The target is a recombinase family protein from Brevibacillus, possibly a single domain of it. The binder, a nanobody, was modelled against a site formed by helices, a strand and adjoining loops. All structures were computed, and every change in binding described here is a prediction rather than a measurement.

Target sequence: MKMIGVYSRTATKDEEAIKLQKEKCLMLIEKGRKVIFFTDNGVSGLENDRDGIAAMFEVARHNALERVIAVEPSRFSRDTNELSRIESDLRKYGVIIQYADTSTSDTVLLH

Starting nanobody, numbered sequentially rather than by an antibody scheme: DVQLVESGGGLVQPGGSLRLSCAASESIVSKYSMAWYRQGPGEQRELVAVIFDNDFIHYADSVKGRFTISRDNAKNMVYLLMSNLRPEDTAVYYCNRLGRGPWGQGTQVTVSS

Predicted starting complex, target first:
């Protein structure tokens, strides 16, 4: 059974914010699934060489991810063009993308 | 920078076992996800096993149940215990920071009857 990835990122080191992102994403995952965390703590969303992103794609390339969840799209990148490339590459590897924060109303319902 | 040195390869009969070791020059094994790769003759390098920085483990289907990845953070070492070896496991085995950074020389594993 493929794993589910959770991607978390903060621009400045903030372990509490990373923990909150993980908790929000975990709410979308059914019990009994294998979850792998990819984390870039204290890394700018404009940085293009990130350990968490690199690990995520390496696992995706080897057909080991079913889906990846982030709180919202800017976690992957604050550069719109790079975000599009990341999403496109993940979909090309067959990885489903989910976002925990879909809207203000949806976010409230997820609590 | 960081150097990774693989060792423990050799010639072994089918069904045999080997334990590969990977020594890192810096204290990186506890900080990063570490992986073993292999490359057979005329083949592309393929991922064999990953030990993630949170200690979750992933194996390629071809080695699941036969190979065990582990690490010793105090010694800055990563290991691959290979059992029930088959001729198709013949390859140069590499330890790496999950596809990042320079590749070492690797260690040759040859499974031959």
């Amino acid at each position: 059974m493929k794993m589910i990835g959770v991607y978390s990122r903060t621009a400045t080191k903030d372990e509490e914010a990373i923990k909150l992102q993980k908790e929000k994403c975990l709410m979308l995952i059914e019990k009994g699934r294998k979850v792998i965390f990819f984390t870039d703590n204290g890394v700018s969303g404009l940085e293009n060489d990130r350990d968490g992103i690199a690990a995520m794609f390496e696992v995706a390339r080897h057909n080991a991810l079913e889906r990846v969840i982030a709180v919202e799209p800017s976690r992957f990148s604050r550069d719109t063009n790079e975000l599009s490339r990341i999403e496109s590459d993940l979909r090309k590897y067959g990885v489903i993308i989910q976002y925990a924060d879909t809207s203000t109303s949806d976010t409230v319902l997820l609590h | 920078d960081v150097q990774l040195v693989e060792s423990g390869g050799g010639l072994v009969q089918p069904g045999g076992s080997l334990r590969l070791s990977c020594a890192a020059s810096e204290s990186i094994v506890s900080k990063y996800s570490m992986a073993w790769y292999r490359q057979g003759p005329g083949e592309q390098r393929e991922l064999v096993a990953v030990i993630f920085d949170n200690d979750f483990i992933h194996y390629a289907d071809s080695v699941k149940g036969r190979f065990t990845i582990s690490r010793d953070n105090a010694k800055n070492m990563v290991y691959l215990l290979m059992s029930n070896l088959r001729p198709e496991d013949t390859a140069v085995y590499y330890c790496n920071r999950l596809g990042r950074g320079p590749w070492g020389q690797g260690t040759q594993v040859t499974v031959s009857s």

In the starting model, the binder's CDR2 lay along target K34, V35 and I36, with F52 against target I36 and V59 and H58 against target M3 and A64. In CDR3, R97 formed a salt bridge with target D51, R100 paired with both D49 and D51, and L98 rested on target A55 and E58. Framework residues Y37 and L47 met target E58 and H62, respectively. Mutations below always refer to the binder, and each variant was compared with the baseline, the best design up to that point.

## Variant 1: F56E

Predicted affinity increased with F56E in CDR2. The phenylalanine had lain against target V35 and I36, whereas the glutamate touched K34 and I36. An acidic group may suit the neighbourhood of a lysine, although no salt bridge was seen. This variant became the baseline.

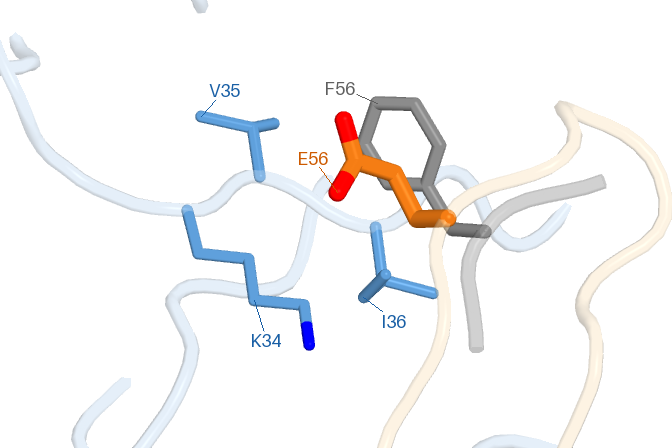
F56E near target K34, V35 and I36, with the old side chain gray, the new one orange and target residues blue. Each close-up shows one of several predicted models, with close polar atoms joined by dashes; the discussion ignores those that don't recur across predictions.

## Variant 2: Y32A/F52Y/D53L

Y32A/F52Y/D53L, spanning CDR1 and CDR2, was expected to be a much weaker binder and could not be placed reliably on the target. In the baseline, F52 contacted target M3, I36 and V59, while Y32 and D53 only grazed target D51 and F37, respectively. A hydroxyl may be unwelcome in the nonpolar patch around F52, but the three effects could not be separated.

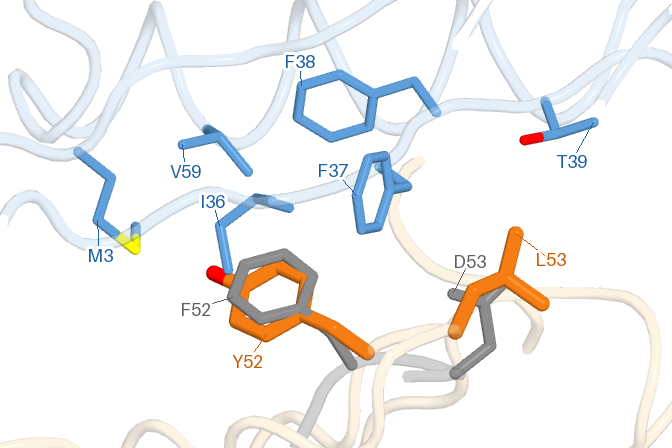
F52Y and D53L with target M3, I36, F37 and V59.

## Variant 3: F52P

With F52P, predicted affinity was lower. Proline kept none of the phenylalanine's contacts with target M3, I36 and V59. Its small ring probably could not reach this hydrophobic patch, and it may also have constrained the CDR2 backbone.

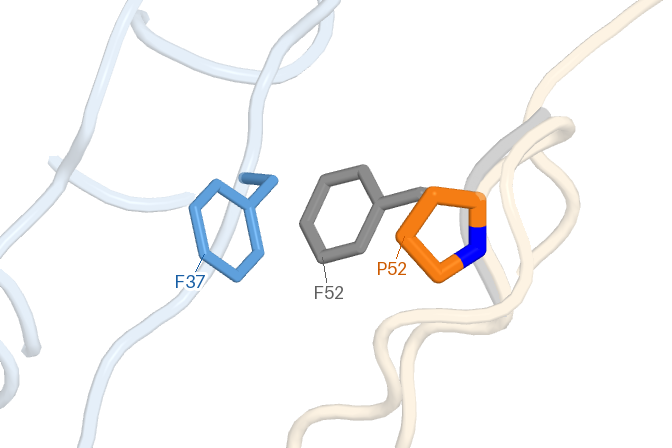
F52P near target F37, with the old binder superimposed on the new pose.

## Variant 4: N54G

The CDR2 mutation N54G raised predicted affinity. The asparagine had only brushed target V35 and F37, and the glycine made no consistent contact, so no new interaction explained the gain. Glycine may have let the loop turn more easily. The mutation joined F56E in the baseline.

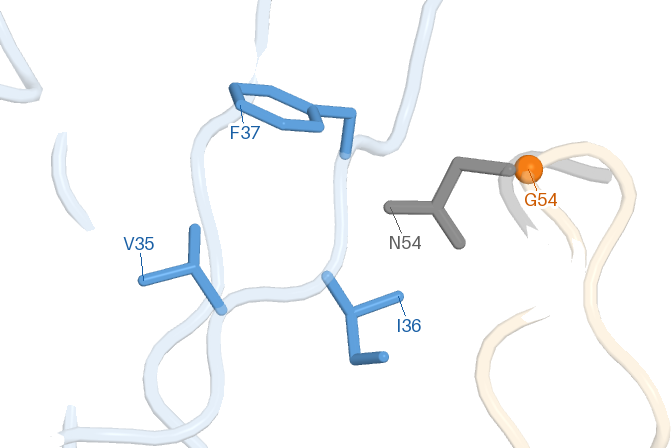
N54G beside target V35, I36 and F37.

## Variant 5: I57Y

Predicted affinity decreased when I57Y was introduced into CDR2. Both isoleucine and tyrosine hydrogen-bonded to target K34 through the backbone. The larger ring added no contact, and the interface did not reveal why it was disfavored.

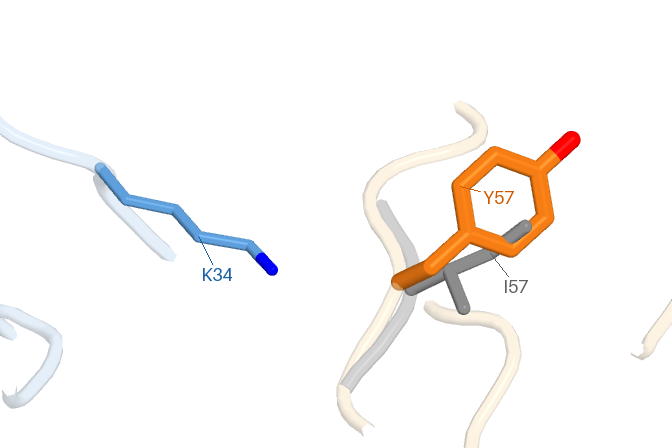
I57Y and target K34.

## Variant 6: F52W

F52W lowered predicted affinity sharply and left the binding orientation uncertain. Tryptophan is aromatic like phenylalanine, but it may be too bulky for the space bounded by target M3, I36 and V59. Together with the proline result, this suggested a close size requirement.

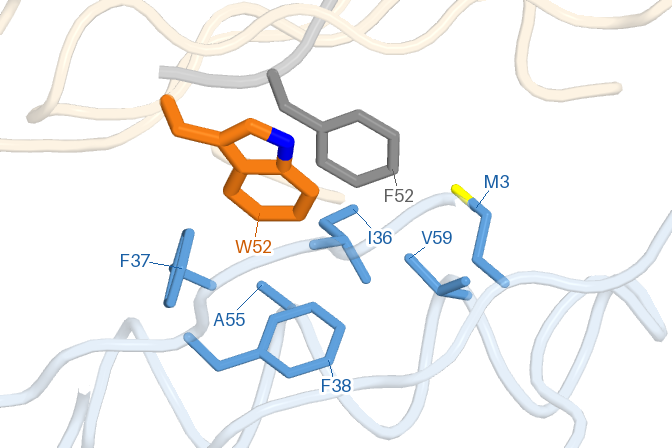
F52W among target M3, I36, F37 and V59.

## Variant 7: I57D/L98Y/G99K

For I57D/L98Y/G99K, predicted affinity was far lower, and no dependable model of the complex emerged. In the baseline, the I57 backbone bonded to target K34, L98 lay on target A55 and E58, and G99 sat at the edge of E58. Enlarging two neighbouring CDR3 residues may have crowded the target helix, although the new charge at binder position 57 could also have contributed.

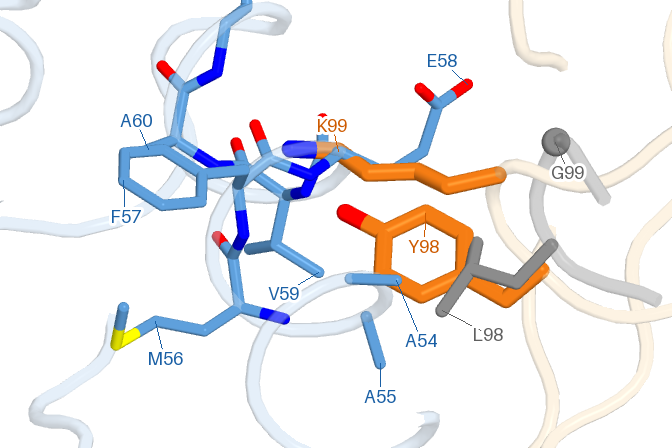
L98Y and G99K near target A54, A55 and E58, with the variant superimposed on the earlier design's pose.

## Variant 8: H58Y

H58Y left predicted affinity essentially unchanged. Tyrosine lay against target M3 and A64 just as histidine had, suggesting that either ring could cover this surface. The baseline kept histidine.

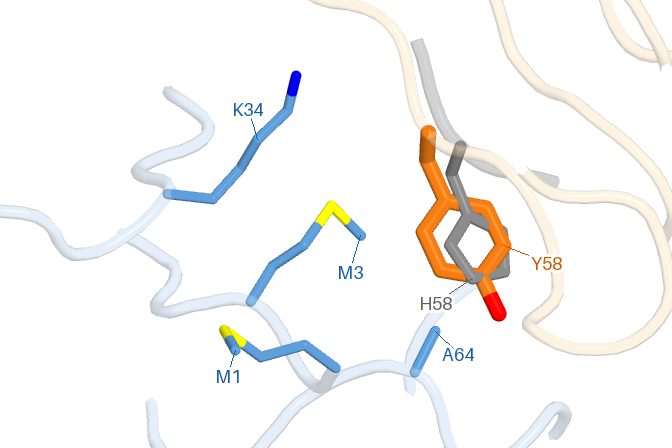
H58Y with target M3, K34 and A64.

## Variant 9: K31I/D53E/H58Y

The combination K31I/D53E/H58Y was expected to be a stronger binder. Where D53 had scarcely reached target F37, E53 lay against it and formed hydrogen bonds to target T39, including its backbone. Binder position 31, in CDR1, made no lasting contact with either side chain, and Y58 retained target M3 and A64. Framework Y37 also regained packing against target E58.

Because H58Y alone had been neutral, the longer reach of glutamate was a plausible explanation, but neither D53E nor K31I was tested alone. All three mutations entered the baseline.

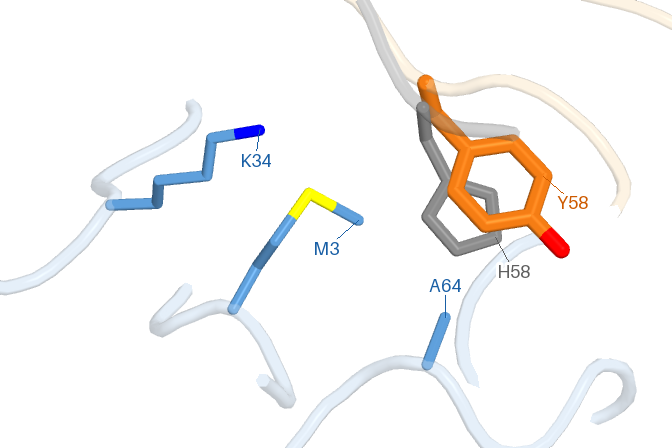
H58Y, one of the three mutations, beside target M3, K34 and A64.

## Variant 10: F52P/E56Y/R100Y

Predicted affinity fell steeply with F52P/E56Y/R100Y, and the nanobody's placement became unreliable. The mutations removed the F52 ring from the hydrophobic patch, replaced E56 beside target I36, and eliminated the charge that R100 offered to target D49 and D51. F52P had already been unfavorable alone, and the share of the other two remained unknown.

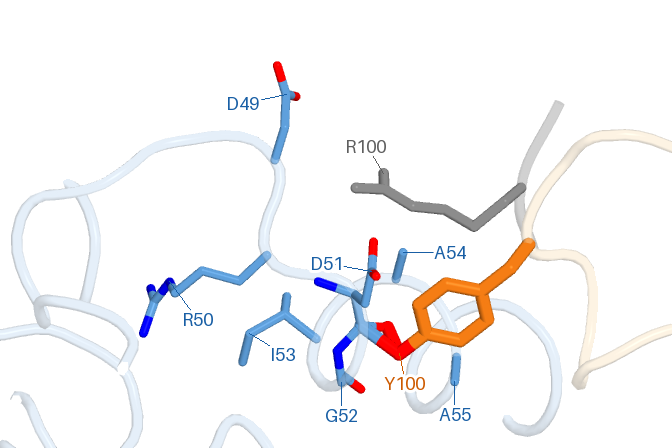
R100Y with target D49, D51 and A54.

## Variant 11: F52W/G99I/R100S

F52W/G99I/R100S gave a much lower predicted affinity, with no well-defined binding mode. Serine could not reproduce the R100 salt bridges to target D49 and D51, and isoleucine added bulk where G99 had skimmed target A54 and E58. Since F52W alone had caused a large loss, this variant did not establish the cost of either CDR3 mutation.

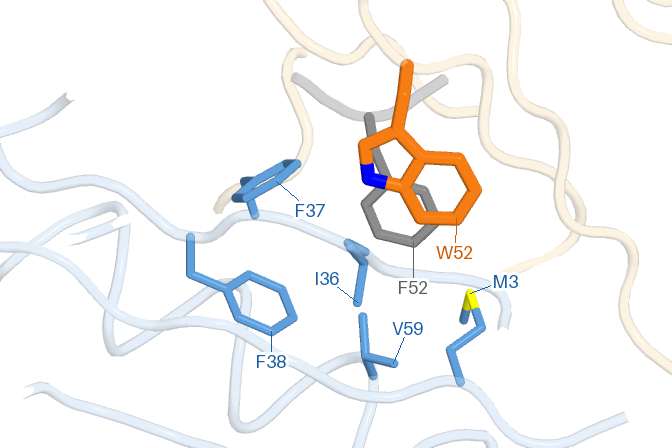
F52W, one of the three mutations, with target M3, I36 and V59.

## Variant 12: G99Y

On its own, G99Y caused a large decrease in predicted affinity. The glycine had made only marginal contact with target A54 and E58. Tyrosine pressed against A54, but the neighbouring binder residue R100 lost its own contact there. The added side chain probably disturbed the close fit of CDR3 along the helix.

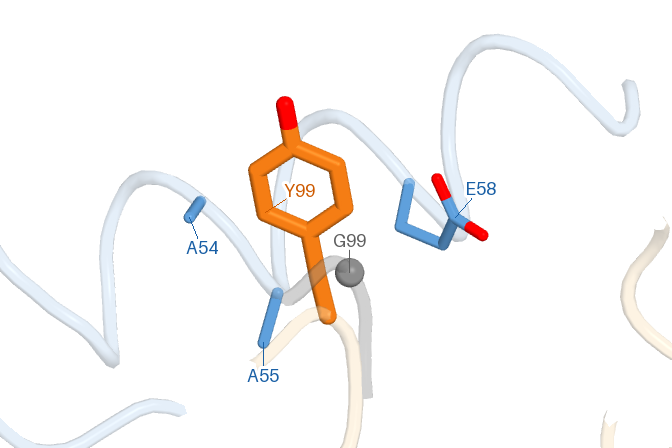
G99Y next to target A54, A55 and E58.

## Variant 13: E53Y

The E53Y variant was expected to be a far weaker binder. Tyrosine gave up the glutamate's contacts with target F37 and T39, and hydrogen-bonded to target K13 as the nanobody shifted. Binder S33 gained hydrogen bonds to target D51, and L47 reached target E58. However, binder F52, E56 and R100 lost packing against target M3, I36 and D51, respectively. The ring apparently could not be accommodated in the original orientation, and the new contacts did not compensate.

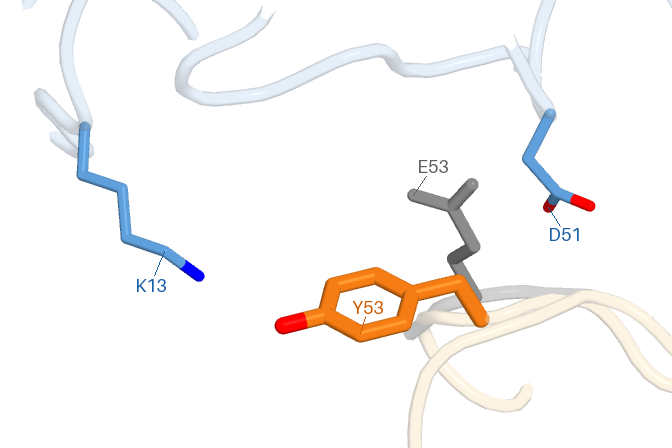
E53Y with target K13 and D51, with the old binder superimposed on the new pose.

## Variant 14: Y58K

Predicted affinity was lower for Y58K. Lysine still touched target M3 and A64, and binder R97 gained packing against target D51, so lost contacts did not account for the result. A flexible, charged chain may cover this nonpolar surface less well than a histidine or tyrosine ring.

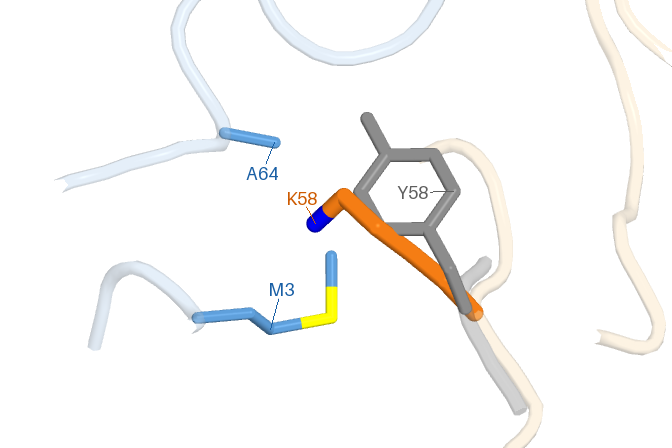
Y58K against target M3 and A64.

## Variant 15: R97H

R97H in CDR3 greatly reduced predicted affinity. Histidine, which is shorter and mostly uncharged, made only slight contact with target D51, and the salt bridge disappeared. Binder E53 also lost its hydrogen bonds to target T39, suggesting that the arginine helped to position CDR2 as well.

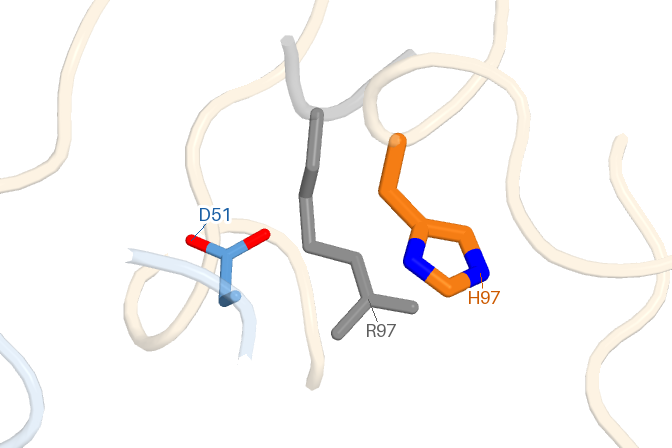
R97H and target D51.

## Variant 16: G99I

With G99I, predicted affinity decreased markedly. Like tyrosine, isoleucine contacted target A54, which glycine had barely approached, while binder R100 lost that contact. Binder E53 also lost its hydrogen bond to the backbone of target T39. Similar results with two differently shaped side chains suggested that this position had little spare room or needed glycine's backbone flexibility.

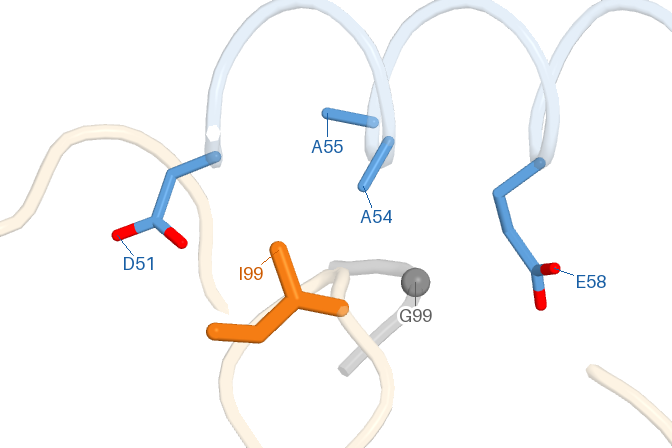
G99I near target D51, A54, A55 and E58.

## Final design and target preferences

The best design was variant 9, which carried K31I/D53E/N54G/F56E/H58Y relative to the start. Its predicted affinity was much higher than that of the starting nanobody, and its interface was modelled with confidence.

Final sequence: DVQLVESGGGLVQPGGSLRLSCAASESIVSIYSMAWYRQGPGEQRELVAVIFEGDEIYYADSVKGRFTISRDNAKNMVYLLMSNLRPEDTAVYYCNRLGRGPWGQGTQVTVSS

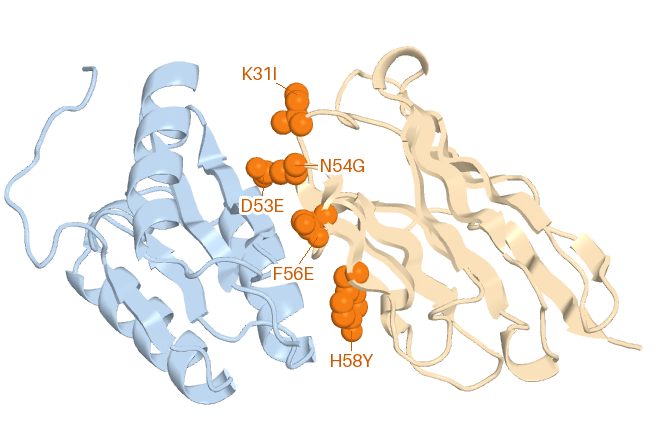
The final complex, with the target pale blue, the binder pale orange and the side chains that differ from the start as orange spheres.

The predictions favored a binder that met the target's hydrophobic and acidic patches with closely fitted side chains. In CDR2, they favored phenylalanine at position 52 against target M3, I36 and V59, and a histidine or tyrosine ring at position 58 over target M3 and A64. Glutamate suited position 53, where it reached target F37 and T39, and position 56, beside target I36. Glycine was preferred to asparagine at position 54.

In CDR3, they favored arginine at position 97 to pair with target D51, and glycine at position 99 beside the helix. Binder R100 bridged target D49 and D51, and L98 covered target A55 and E58, although neither was mutated alone. Binder Y32, Y37 and L47 completed the interface at target D51, E58 and H62, respectively.

The changes to avoid, according to the predictions, were proline or tryptophan at binder position 52, tyrosine at 53 or 57, lysine at 58, loss of the arginine at 97, and bulky side chains at 99, even when they added a contact of their own.